Side-chain replacements in a minibinder against a WXG100 family protein

The target is a WXG100 family type VII secretion target from Bacillaceae, with the sequence MKVNVGQAYSQAGRISGYAQDLNDIKSRLQDFKGNLNSGWQATEVAYINNAINSISREVSELQTLLFHLSSDITSAAEQIRREEEAREAAERAAAEKAAAEREAKLKEARMK

The starting binder is a 73-residue miniprotein with the sequence MSKQKKKVEKIKKVLESIKNDYEELFIEIQENKGFGDDEAYEALKELFSEGLSILKEAIEDALDILKDIPIKK

Predicted structure:
Amino acid sequence: MKVNVGQAYSQAGRISGYAQDLNDIKSRLQDFKGNLNSGWQATEVAYINNAINSISREVSELQTLLFHLSSDITSAAEQIRREEEAREAAERAAAEKAAAEREAKLKEARMK
Amino acid sequence: MSKQKKKVEKIKKVLESIKNDYEELFIEIQENKGFGDDEAYEALKELFSEGLSILKEAIEDALDILKDIPIKK
């Protein structure tokens, strides 16, 4: 009851979606760097390029962390689902056994 | 739970580092304003504002999701 497996899958998908959206930021950084390198020729451009590259690497690190979090949520939801399926199968088997025992007793009683 | 909290704290830390790096980039561009054009400066301001907004939303959504999923009790 504490975890809705379907909701957990949806939440993991949203986190993965955010990680994918970060590709737009990396693309904008590369476009800005290209524009900068075309318009500026000062030695200070190297420092700005390094800062842009550093930001791009940090965005990639964030993407990795978000994908890992999404994977962790998915794995936990799968485990919960499997445990629920095992419990339901055990309950069904117990009910079938109880029903078979009831039928056997009823059949035995009719033969009397 | 502490493993998930550590991942969230790492995400927050990376976000703060990105924010600081953006602010330093603003400073470098300001110091080089005479070497570049205002269009490059305005493009950086847009990237900074939009990028931080997207990152902030991703972090807030991840934090909300972690509150609702008791995978690590």

The site is a long, mostly helical surface of the target, where hydrophobic residues such as I25, L29, F32, I55, L62 and L69 are bordered by charged ones such as R14, R28, E58 and D72. The binder lays two helices along it, joined by a loop and followed by a short tail. All structures and effects on binding reported here come from computation, not from experiment. Each design modifies the current lead, initially the starting binder, and is compared with it. Residues are the binder's unless assigned to the target.

The first design makes the replacement D68S at the end of helix 2, where the aspartate grazes target K2 and Q11. With serine present, the binder's predicted hold is about the same, and the lead stands. Serine still brushes target Q11, suggesting that the carboxylate contributes little.

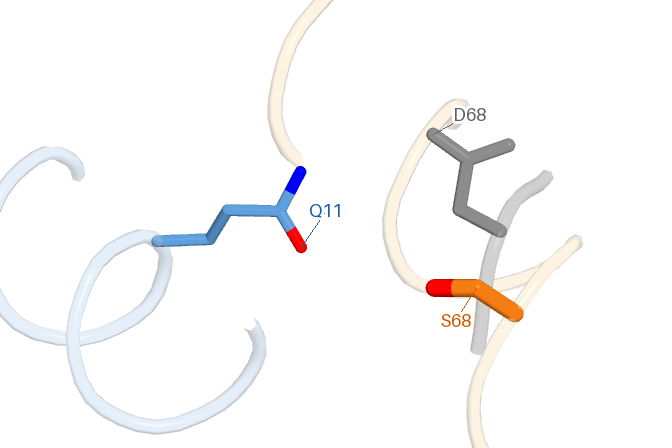
D68S near target Q11, with the old side chain in gray, the new one in orange and target residues in blue. In every panel, a dashed line is a polar contact in that particular model; the text goes by what most predictions agree on, which may be fewer bonds.

The next design combines D37V, I54V and I65T. Loop residue D37 skims target W40, while in helix 2, I54 rests on target I25 and I65 on target Q11, I15 and I73. The design is predicted to underperform the current lead and is dropped. It has no reliable modelled pose. Shortening both isoleucines may weaken the hydrophobic face, but the replacements cannot be judged separately.

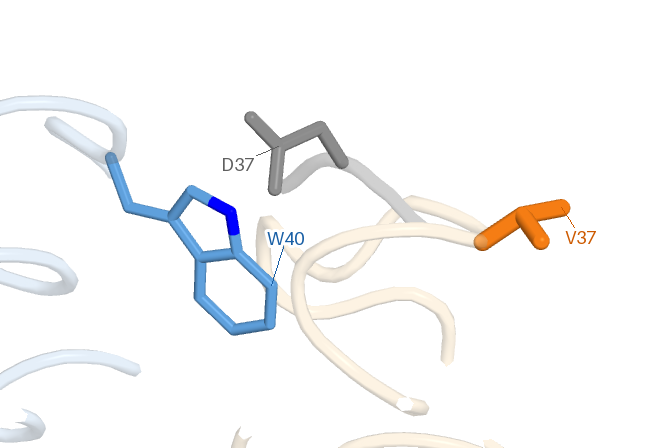
D37V near target W40, with the variant laid onto the earlier design's pose.

A40S and L47R alter helix 2, where A40 lightly touches target F32 and L47 lies against target R28 and L29. This variant is expected to bind worse and is discarded. Its placement is also uncertain, although an arginine beside target R28 could plausibly bring repulsion where leucine offered nonpolar contact.

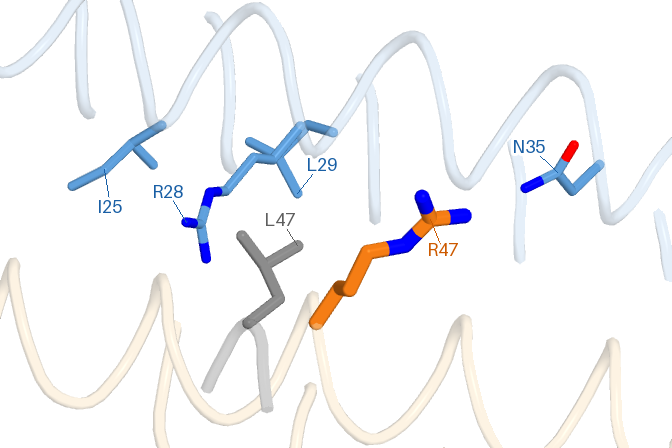
L47R among target I25, R28, L29 and N35, with the variant laid onto the earlier design's pose.

I18V, Y22F and L66V come next. In helix 1, I18 meets target E58, V59 and L62, and Y22 meets target I55; L66, in helix 2, has no stable partner. Together they give a predicted affinity that is conserved, leaving the lead unchanged. V18 retains only target E58, but F22 adds target L29 and V66 reaches target L69, so gains may offset losses.

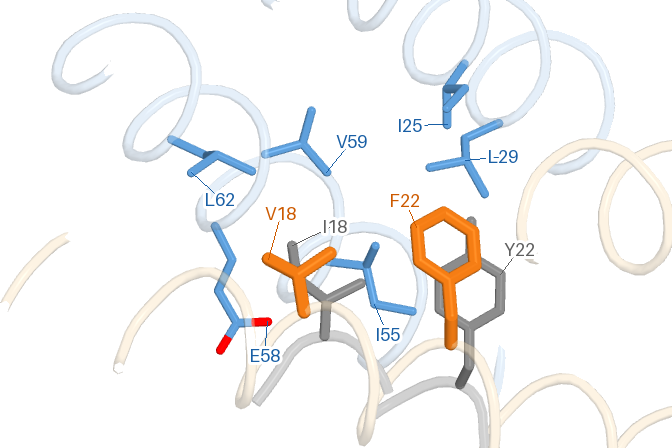
I18V and Y22F with target I25, L29, I55, E58, V59 and L62.

Another design joins Q4E, Y22I and E50D. Q4, in helix 1, grazes target L69 and D72, Y22 contacts target I55, and E50, in helix 2, forms a salt bridge with target R28. With these present, the computed grip holds, and the lead stays. E4 and D50 lack steady partners and I22 only skims target I55, while L25, F48 and K72 gain contacts. The bridge seems dispensable, at least with this compensation.

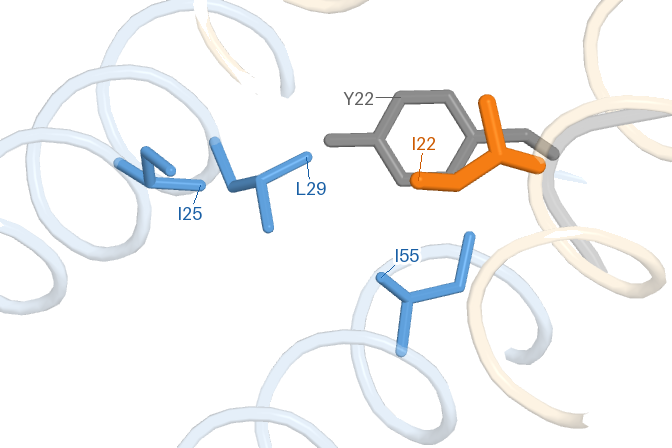
Y22I with target I25, L29 and I55.

L66I and P70R replace the unengaged leucine and a tail proline that sits against target V3. The binder is predicted to perform like the current lead, which is retained. I66 brushes target L69 and R70 finds no lasting partner, so the proline's contact appears to matter little.

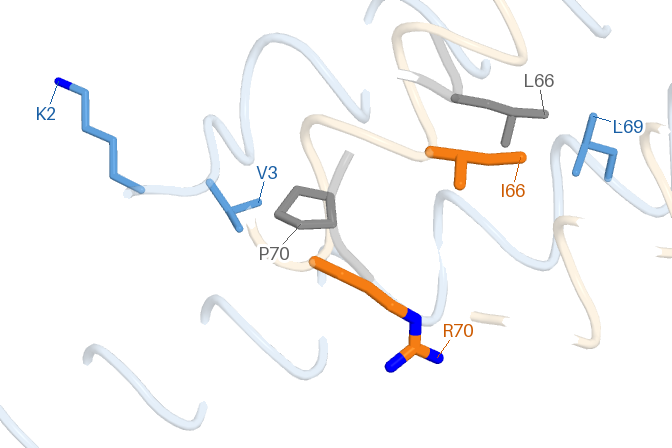
P70R and L66I with target K2, V3 and L69.

N32H, E57I and D61E involve both helices. N32 grazes target E44, E57 grazes target Y18, and D61 pairs with target R14 while leaning on target Y18. The variant is expected to bind about as well and is not adopted. H32 reaches target W40 and E44, I57 remains peripheral, and E61 keeps the salt bridge without the ring contact. Either acid can apparently serve target R14.

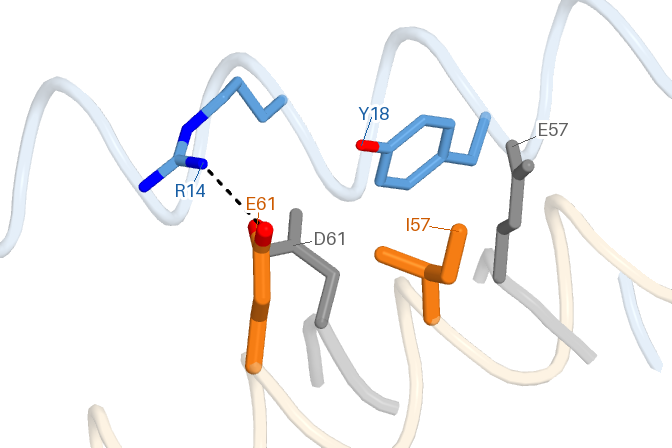
D61E and E57I with target R14 and Y18.

K7Y and A58I follow. K7, in helix 1, forms a salt bridge with target D72, and A58, in helix 2, touches target Y18. The pair gives an improved predicted affinity, and this design becomes the current lead. Y7 lies across target H68, L69 and D72, hydrogen bonding to D72 and to the backbone of the other two. I58 stays on target Y18, and K3 now bridges to target D72. Tyrosine's mix of broad surface and hydroxyl plausibly helps, though the isoleucine may share the credit.

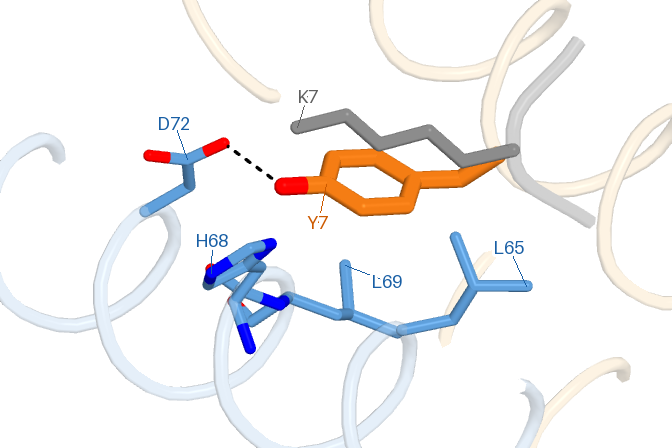
K7Y with target L65, H68, L69 and D72.

Y7F, I18A and L25M all fall in helix 1. Y7 makes the contacts just described, I18 meets target E58 and V59, and L25 meets target I48 and A51. With all three, the predicted hold loosens sharply, and they are rejected. No dependable pose emerges. Losing the hydroxyl at 7 and the bulk at 18 are both reasonable explanations, but neither is isolated.

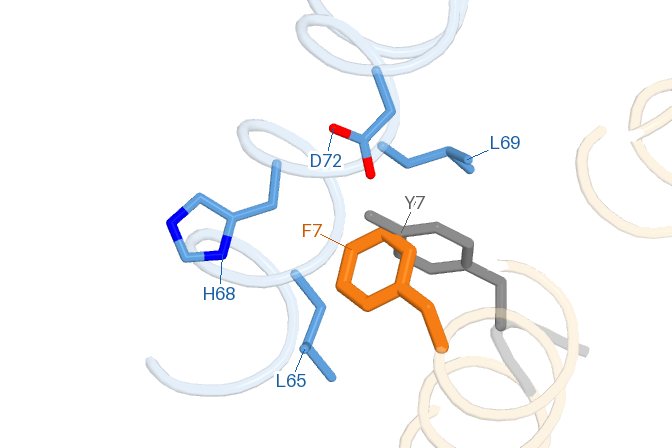
Y7F with target L65, H68, L69 and D72, with the variant's position uncertain.

L25N, F35K and K72P span the chain. L25 contacts target I48 and A51, loop residue F35 lies on target E44, and K72 in the tail has no regular partner. The design is predicted to outperform the current lead and succeeds it. N25 keeps target A51, K35 disengages, and P72 settles on target A76. Meanwhile I29 and N32 reach target Y47, and the G34 backbone hydrogen bonds to target E44. A better-seated loop and tail may outweigh the lost hydrophobic contact.

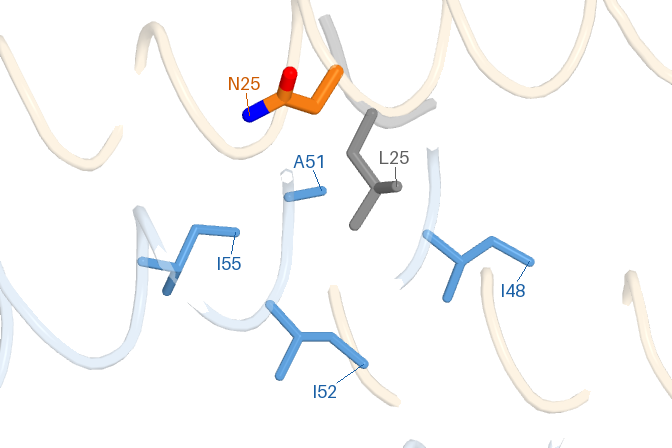
L25N with target I48, A51, I52 and I55.

The following design carries Y7E, N32D and D61V. Y7 covers target L65, H68, L69 and D72, N32 touches target Y47, and D61 engages target R14 and Y18. The variant is expected to bind far worse and is set aside. Its pose shifts, E7 loses the tyrosine's hydrogen bonds, and V61 cannot form the salt bridge. E7 and D32 also approach target D72 and E44, respectively, making charge repulsion a likely contributor.

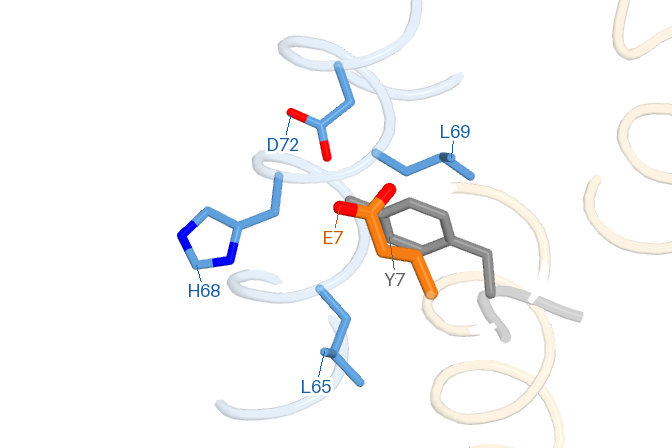
Y7E with target L65, H68, L69 and D72.

L47Y alone replaces the leucine nestled against target R28, L29 and F32. It severely compromises the predicted affinity and is not kept. Tyrosine hydrogen bonds to the backbone of target L29 but loses target F32, and I54 parts from target I25. The site probably suits a compact nonpolar side chain, which would also fit the earlier result with arginine.

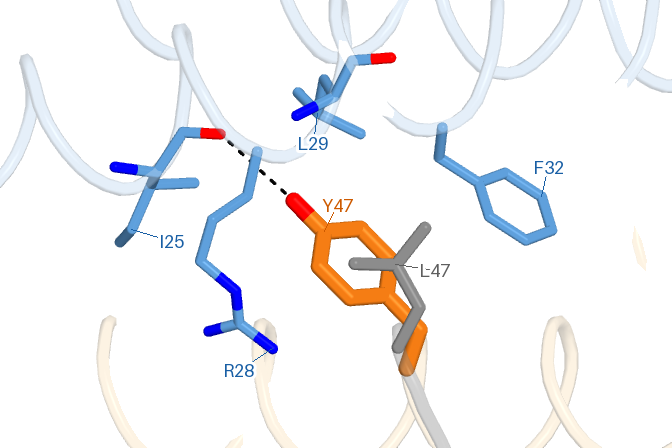
L47Y with target I25, R28, L29 and F32.

G34E changes the loop glycine whose backbone hydrogen bonds to target E44. With glutamate present, the predicted hold tightens, and this design becomes the current lead. The same backbone bond persists, so the contacts do not explain the gain.

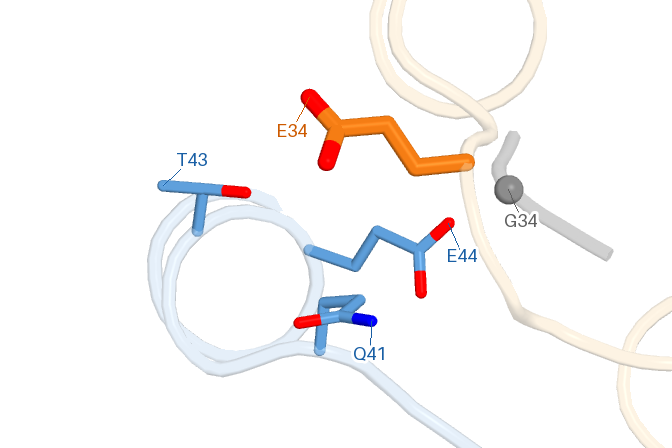
G34E with target Q41, T43 and E44.

E28A and I65S replace a helix 1 glutamate lying against target Y47 and the isoleucine spanning target Q11, R14, I15 and Y18. The design is predicted to underperform the current lead by a wide margin and is dropped. A28 loses its partner and S65 keeps only target Q11. Together with the threonine design, this suggests that position 65 needs hydrophobic bulk, although neither design changes it alone.

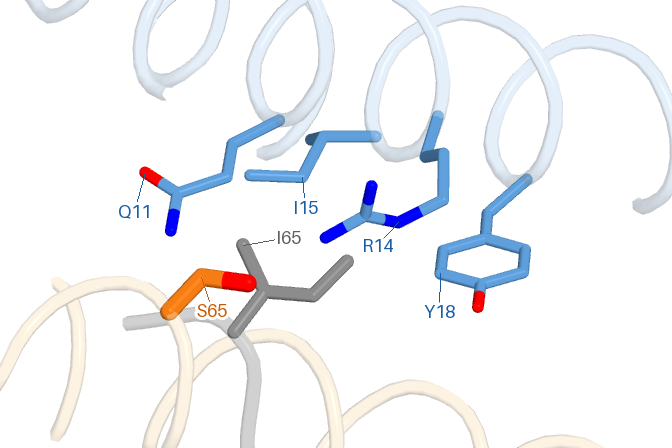
I65S with target Q11, R14, I15 and Y18.

D21V replaces a helix 1 aspartate that hydrogen bonds to target S54 and contacts target I55 and the like-charged E58. The variant is expected to bind worse, so aspartate stays. Valine touches target S54 and I55 without the hydrogen bond, S17 loses its bond to target E58, and Y7 and I11 leave target L65. These contacts seem worth more than relief from repulsion.

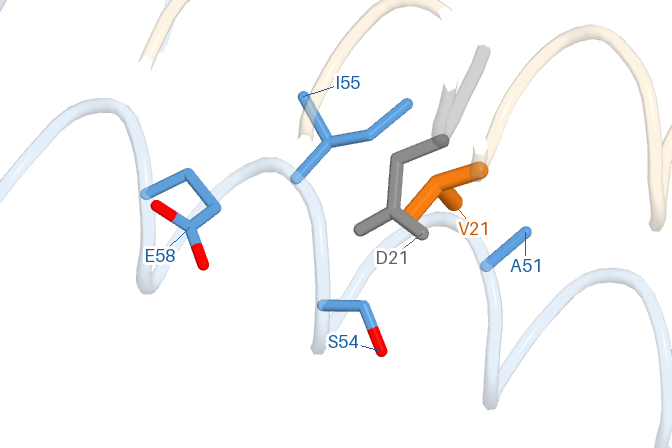
D21V with target A51, S54, I55 and E58.

K10L alters a helix 1 lysine resting on target L65. The predicted affinity is conserved, and the lead is unchanged. Leucine makes the same contact, presumably substituting for the lysine's hydrocarbon stem.

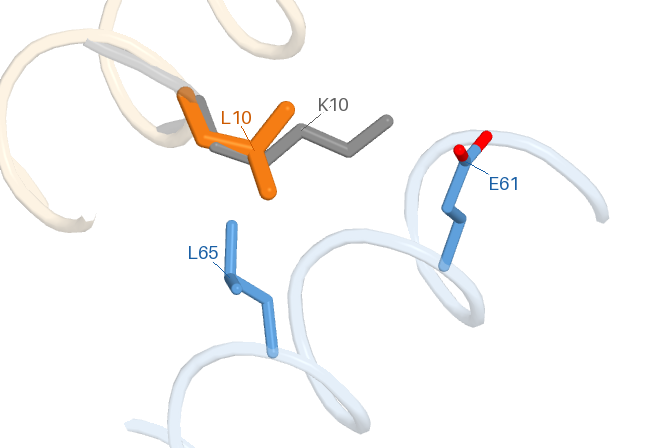
K10L with target E61 and L65.

A40T, P70A and K73F are then made together. A40 touches target W40, while tail residues P70 and K73 have no consistent partners. With these present, the predicted hold tightens, and the design becomes the current lead. T40 stays on target W40. A70 touches target N4 and Q7, and its backbone hydrogen bonds to target Q11 and the backbone of N4. F73 lies against target L69, D72, I73 and A76. Removing proline frees a backbone amide and phenylalanine adds nonpolar surface, so both may anchor the tail, though their shares are unknown.

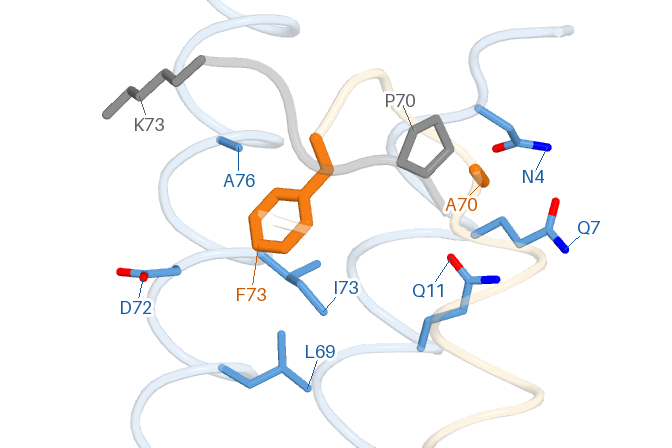
P70A and K73F with target N4, Q7, Q11, L69, D72, I73 and A76, with the old binder laid onto the new pose.

This last design is the best overall, with a confidently modelled interface and far better predicted binding than the start. It carries K7Y, L25N, G34E, F35K, A40T, A58I, P70A, K72P and K73F, giving the sequence MSKQKKYVEKIKKVLESIKNDYEENFIEIQENKEKGDDETYEALKELFSEGLSILKEIIEDALDILKDIAIPF

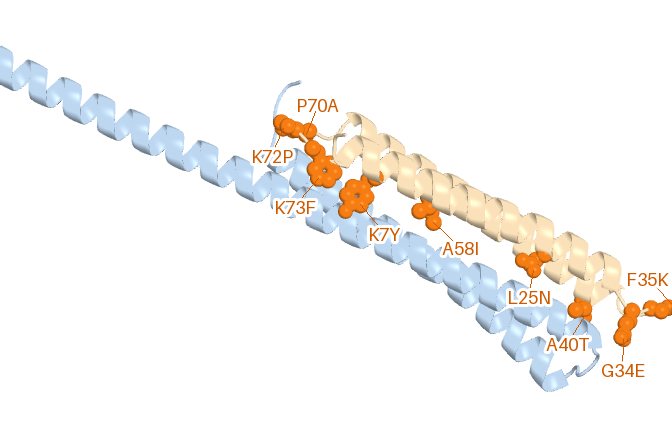
The final complex, with the target in pale blue, the binder in pale orange and side chains that differ from the start as orange spheres.

Against this target, the predictions favor a continuous hydrophobic face with well-placed hydrogen bonds along its edge. The clearest preferences, from single replacements, are leucine at 47 against target R28, L29 and F32, aspartate at 21 beside target S54, and glutamate over glycine at 34. Combined replacements point to tyrosine at 7 near target H68 and D72, substantial aliphatic side chains at 18, 54, 58 and 65, and an acid at 61 near target R14. They also favor a tail with an available backbone amide at 70 and an aromatic ring at 73. Positions 10, 22, 50, 66 and 68 tolerate the alternatives tried. The models argue against tyrosine or arginine at 47 and valine at 21 and, less directly, against small polar residues at 65 and acids at 7 or 32, where they face the target's own carboxylates.